The target was a sulfotransferase domain-containing protein from Panpulmonata.

Target sequence: MKKCQVYIAASSPSVLTVSTVHSAAVPRLLGSISDVTDTTPPSSLKILILSYMRSGSTLCGDILQAHPDVFYVYEPLLYLWDYYVPHKHLQGASVRQRTKHFWRQSKPYLPEPLDFLDYMFGCNMTTYNVEFLTNVWHSWDFSAVDCFNRWEHGNVLVNLTQDCVDRLHQRCLNKTIVQKVVRLSMAEADVYLQRDPDVRIIHLIRDPRGILLSRMRFNQKTSGEMHKNYTNICRRMWEDIRVSREIAEKHWGRILTIRYEDLAQHPFSLTTILYRFVGLDVLPGVKSYVRSITSSERFRSNGKVMAKKTARKYPFKTAYRWRHELPFPLAREVDQTCRKVLNAMGYISYPTEQQLRNVNIPAKLNSYGKGLMTAQMV

Starting minibinder: MTEDEARLEFLRLLRKHMGLDGDDDDDESEVFALAEEDSEESFERFYKLSKEIMRKAFEELQKKMK

Structure prediction before any mutation:
């Protein structure tokens, strides 16, 4: 299989202009895939979904794991805390000190976190890593869950049987392996791109104003300090965009940058683009599943349900809730603090609250991602 | 129910028990809230809650498959 070719898509600045966004435009992959008919047996690709907390990465992962030939791993790097933090029977005191700030200080520990991702990409599932396997099982299919039920009572902290490990290993073999990460930088992910030509990255970005509102609603449910961390996410997003631009030429067609808002508004078109990027067909079961998780509560493309559900005030309620609920002073603060991200990703800033609340003014441009391979409205 | 249908139904049930089956985005889920706090206590609760979500989803699926 040839690697995808990358064409650079330009994005416009954050100048607010009146343009029609109600055209029948659909997302297209800006870049060319080789027109060579591939008669070589396909190799299984290795996919990283690189994203940020509250950026819709669960939706992206759900769409990909709907395919029976996908083996999906939910946030394997989150387990590093449990693996390296001392436990009574898993204790390593030096490990505890090395990993205590791992996620907050990440880059000096690059080789160890990347070993976990290689581990899963290689289907290296043996009895010595059973505790790791039990911690990521909530994203697996029914056959894996059935195996876990045989060692219920207290076994979460104890070994899976060898039979369960063997089933997981067989389930993983010859699959497209997709790992979702929200604690890895693009610079760290570049290590995989350099070492393994079968690695591809889906870089998923969300409007930081939507992230901020999500954190504020979340803080109402927990203990109330997380909304202040959006500046760190914007810093991480900008650094990852900058690195993506620097490495895009040497990794032709291996990094796909998308916006959550486009995935939310055009789930079937984006599913087609995502599936082409990972080398899989959109099966009827996948289409049905995507419809079931995206359609009747938020958005549907079949017209009948959209007309009934979209007769409401705002058909993309979740993706753009921040336009109605985010206080304007906070929206302005994000517009200023995250300006580089907004400009690079084609998100529109609002100088006044009237413009913020006026949903007839678009939230984003069709063109974005200068120097990146993207899914853009054409 | 076929094996593929059961697999997809299990994914739907996981979303339900994670709190992702409504009009709201994934910011409504307690499990994702715990993953974001980045503390030893939050990770321990995340682990325990994830296990409970998987068991609830599996039990509900088995009722449907009977």

All structures and outcomes here came from computational prediction of the interface, not from measurement.

## Variant 1: Arg7Val

Arg7Val, in the binder's first helix, ranked worse than the starting design, which remained the current lead. Arg7 had hydrogen-bonded to the backbone of target Gln65 and Ala66 and rested against Pro68. Valine's side chain cannot donate such bonds, a plausible cause, although the variant could not be placed reliably on the target.

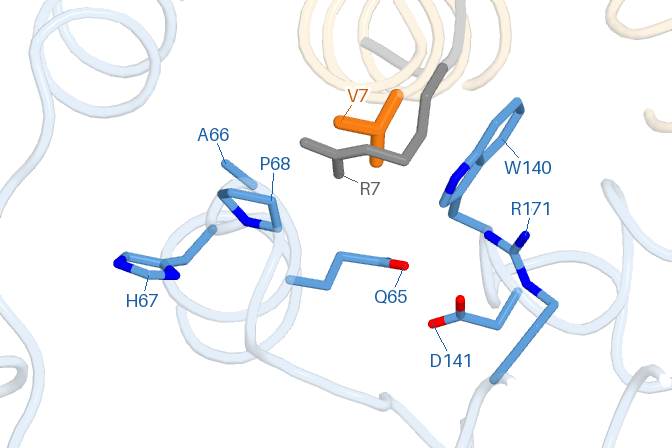
Arg7Val, with the old side chain gray, the new one orange and target residues, including Gln65, Ala66 and Pro68, blue. Only one of the repeated predictions is pictured each time, with dashes for its possible hydrogen bonds; a bond that most other predictions lack is treated as absent in the text.

## Variant 2: Phe10Lys

Predicted affinity decreased sharply with Phe10Lys, also in helix 1. The ring had lain against target Trp140, Asp141, Phe142 and Val145. No dependable pose emerged for the variant, but a charged lysine probably suited this largely hydrophobic patch poorly.

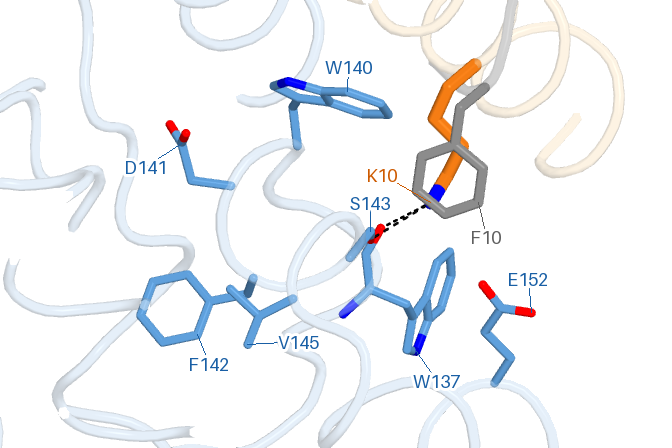
Phe10Lys with target Trp140, Phe142 and Val145.

## Variant 3: Arg15His

The helix 1 edit Arg15His ranked worse than the current lead. Arg15 had formed a salt bridge with target Asp62 and touched Ile293. Histidine is shorter and mostly neutral, so it likely could not keep that bridge, though the modelled complex was too uncertain to show this.

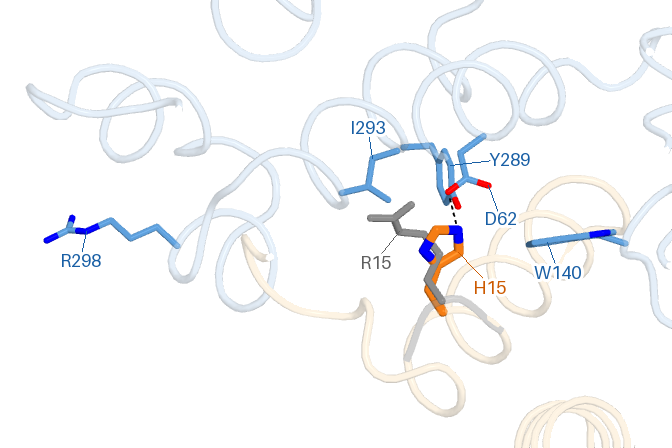
Arg15His with target Asp62 and Ile293.

## Variant 4: Glu36Gln

Glu36Gln, in helix 2, left the ranking about the same. In a shifted pose, glutamine still lay against target Met53 and Arg54 but lacked glutamate's salt bridge to Arg54. The charge therefore seemed dispensable when a similarly shaped side chain filled the space.

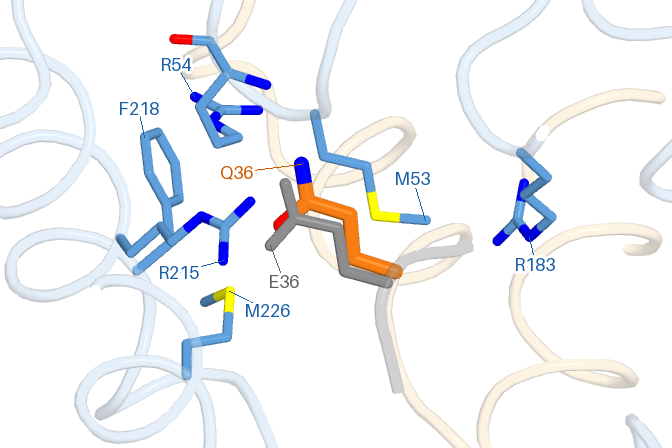
Glu36Gln with target Met53 and Arg54.

## Variant 5: Asp27Glu

Predicted affinity hardly changed with Asp27Glu, in the loop after helix 1. The longer residue kept a backbone hydrogen bond to target Arg54 and met Gly56, but gave up packing and hydrogen bonding with Ser214. Binder Phe10 also lost touch with target Trp140. Neither loss appeared critical.

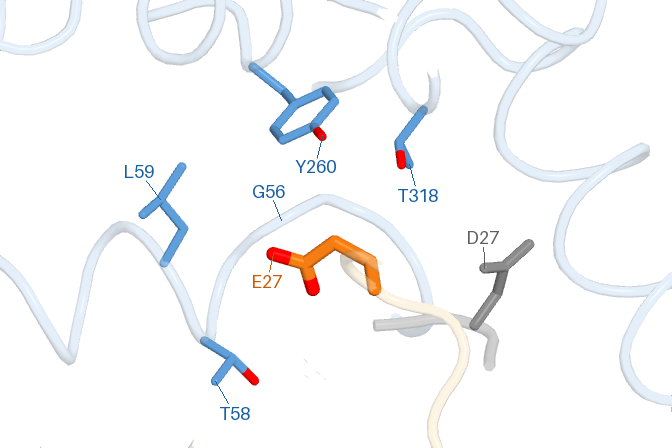
Asp27Glu with target Gly56 and Thr58, the old binder overlaid on the new pose.

## Variant 6: Asp38Lys

Asp38Lys, in the loop after helix 2, ranked about level with the current lead. Aspartate had no consistent partner, whereas lysine sat near target Arg183, another positive charge. The binder repositioned, gaining contacts such as a salt bridge from its Glu3 to target Arg171 and losing others, including its Arg7 hydrogen bond to target Ala66. These changes may have cancelled out.

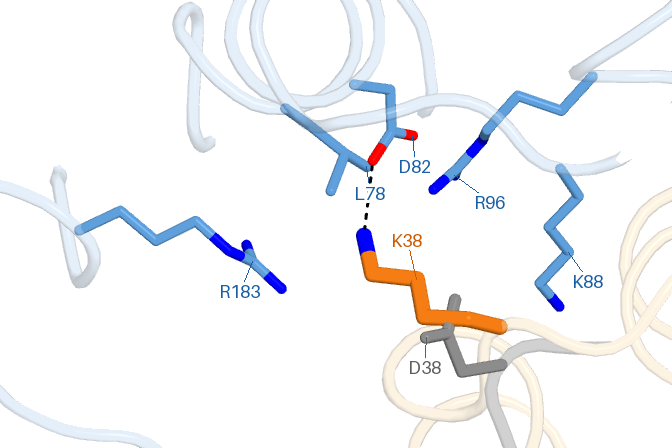
Asp38Lys with target Arg183, the old binder overlaid on the new pose.

## Variant 7: Phe58Tyr

With Phe58Tyr, in helix 3, predicted affinity increased, and the variant became the current lead. Phenylalanine had rested against target Phe142, Val145 and Asp146. Tyrosine, which adds a hydroxyl to the ring, instead hydrogen-bonded to Asp146. A donor beside this acid plausibly helped, although the pose also moved and binder Glu3 gained a salt bridge to target Arg171.

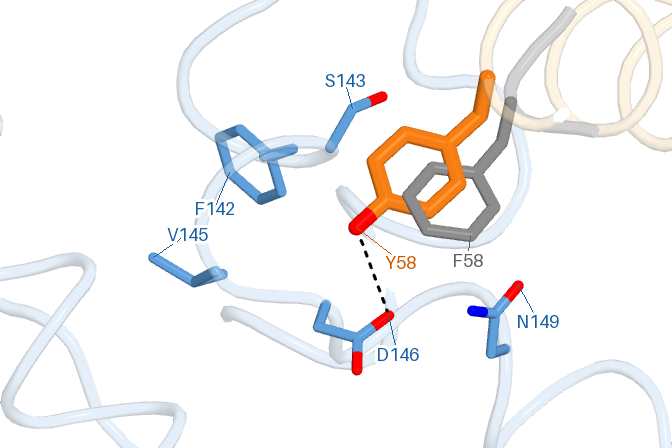
Phe58Tyr with target Phe142, Val145 and Asp146.

## Variant 8: Asp23Leu

Asp23Leu, in the loop after helix 1, made little difference to the ranking and was not kept. Aspartate had touched target Thr318, while leucine settled against Leu59, Ala264 and Thr294. As the pose adjusted, binder Asp24 hydrogen-bonded to target Tyr260 and binder Glu30 met target Phe218. The contacts did not explain why no benefit followed.

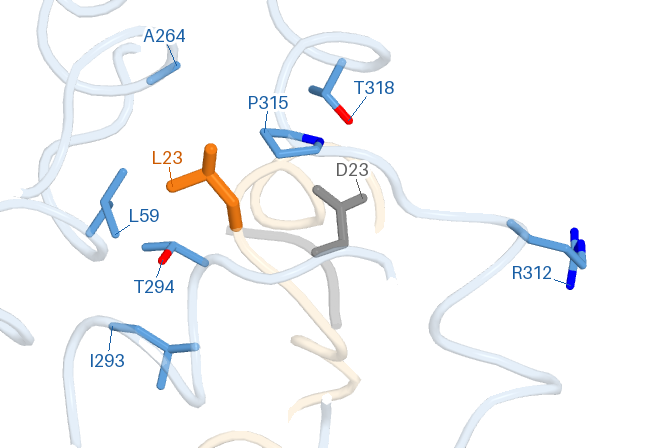
Asp23Leu with target Leu59, Ala264, Thr294 and Thr318.

## Variant 9: Asp26Tyr

In the same loop, Asp26Tyr left predicted affinity essentially unchanged. Aspartate had hydrogen-bonded to target Thr58. In an altered pose, tyrosine bonded to target Asp62 instead and lay across Thr58 and Leu59. Trading polar partners may have been an even exchange despite the added packing.

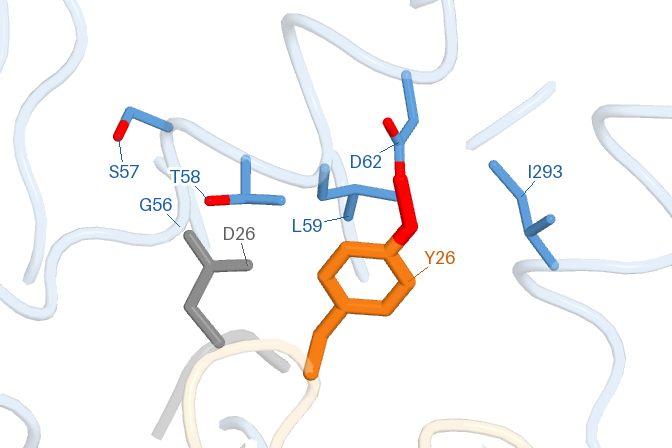
Asp26Tyr with target Thr58, Leu59 and Asp62.

## Variant 10: Gly22Arg

Gly22Arg, another edit in that loop, ranked much like the current lead. The pose changed, but neither glycine nor arginine made lasting contact with the target, so the added charge apparently had nothing to act on.

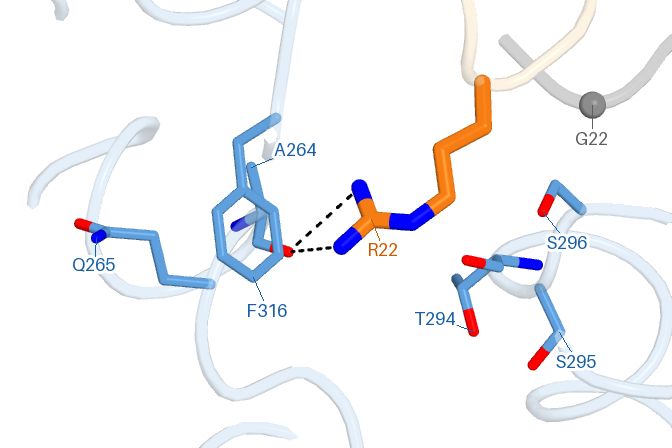
Gly22Arg with target Ala264 and Thr294, the old binder overlaid on the new pose.

## Variant 11: Asp27Gly + Phe32Val

Asp27Gly + Phe32Val ranked better, and both edits were carried forward. In the loop, Asp27 had leaned on target Ser214, whereas glycine only grazed Arg54. In helix 2, Phe32 had contacted target Thr58 and Tyr74, and valine retained just Thr58.

The binder reseated, with new hydrogen bonds from its Glu36 to the backbone of target Arg54 and from its Glu37 backbone to target Arg183, although Glu36 also approached the like-charged target Glu75. Smaller side chains and a more flexible loop may have allowed a better fit, but neither edit was tested alone.

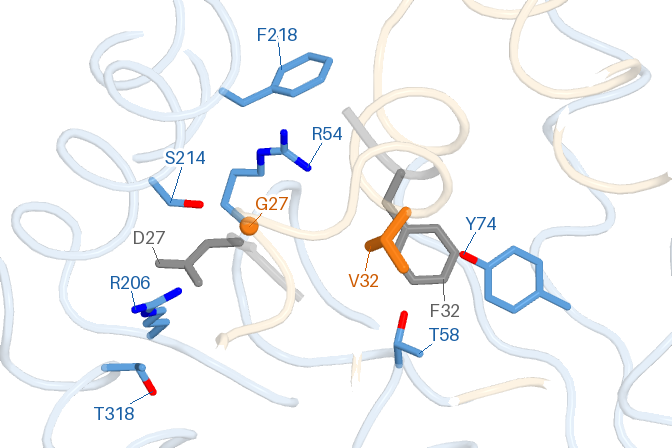
Asp27Gly + Phe32Val with target Arg54, Thr58, Tyr74 and Ser214.

## Variant 12: Ala33Asp

Ala33Asp, in helix 2, ranked far worse than the current lead. Alanine had sat against target Phe218, while aspartate formed a salt bridge with Arg54. The binder shifted and its acidic loop gained salt bridges too, but helix 2 lost its Val32 contact with target Thr58 and its hydrogen bonds from Ala35 to target Arg183 and from Glu36 to target Arg54. Replacing a small nonpolar group with a charge probably unseated the helix, at a cost the new bridges could not repay.

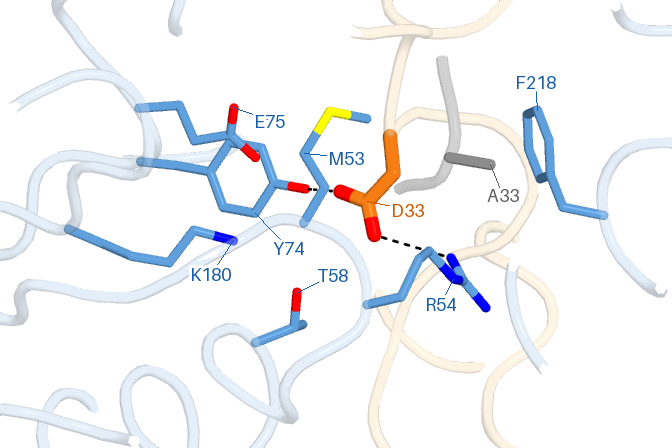
Ala33Asp with target Arg54, Thr58 and Phe218.

## Variant 13: Tyr47Lys

Tyr47Lys, in helix 3, increased predicted affinity and joined the current lead. Tyrosine had contacted target Val95 and Asn135. Lysine stayed against Asn135, reached target Tyr79 and formed a salt bridge with Asp82. That charge pairing was a likely contributor, perhaps aided by a new contact between binder Phe43 and target Trp81. The gain came even though binder Glu44 also drew near the acidic Asp82.

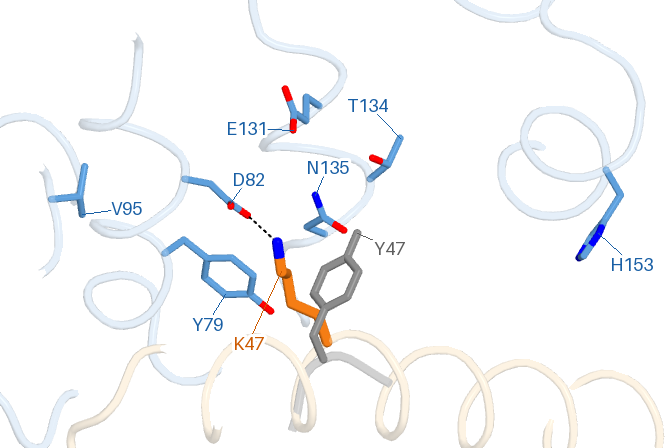
Tyr47Lys with target Tyr79, Asp82 and Asn135.

## Variant 14: Glu40Pro

The ranking held roughly steady with Glu40Pro, at the start of helix 3, and the edit was not kept. Both residues rested against target Trp81. Proline is often tolerated in a helix's first turn, and this contact seemed not to need a charge.

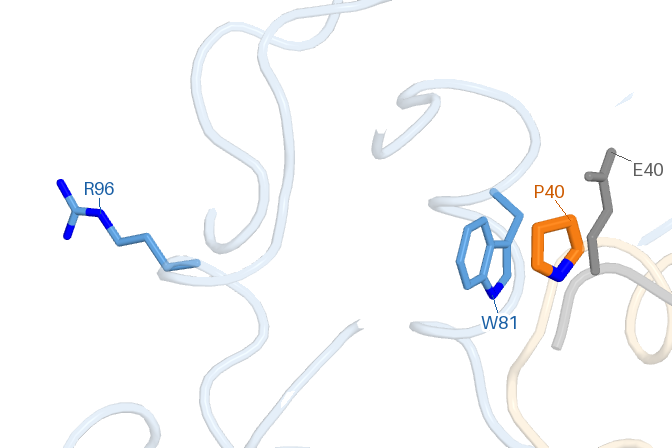
Glu40Pro with target Trp81 and Arg96.

## What the predictions favored

The best design carried Asp27Gly + Phe32Val + Tyr47Lys + Phe58Tyr and ranked far better than the start.

Final sequence: MTEDEARLEFLRLLRKHMGLDGDDDDGESEVVALAEEDSEESFERFKKLSKEIMRKAYEELQKKMK

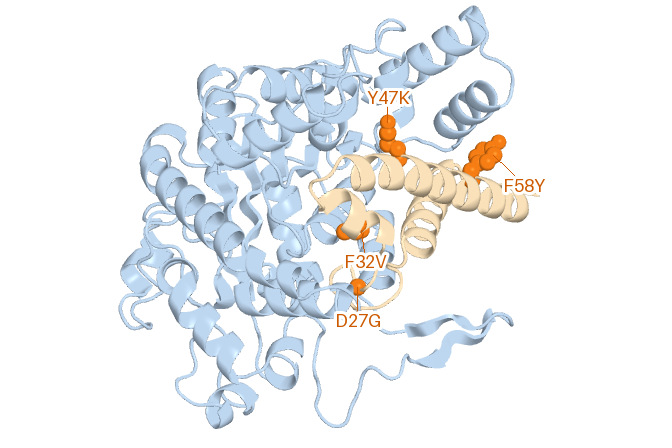
The whole final complex, with the target pale blue, the binder pale orange and side chains that differ from the start as orange spheres.

In binder helix 1, the predictions favored arginine at 7 for the target backbone at Gln65 and Ala66, a hydrophobic ring at 10 beside target Val145, and arginine at 15 opposite target Asp62. In helix 3, they favored a positive charge at 47 near target Asp82 and an aromatic hydrogen-bond donor at 58 near target Asp146. Between these helices, they preferred alanine at 33 against target Phe218 and, as a pair, smaller residues at 27 and 32.

Binder positions 22, 23, 26, 36, 38 and 40 tolerated the edits tried without benefiting. The changes to avoid were shortening the arginines at 7 and 15 and, above all, placing a charge at the nonpolar contacts at 10 and 33, where predicted affinity fell steeply even when a new salt bridge formed.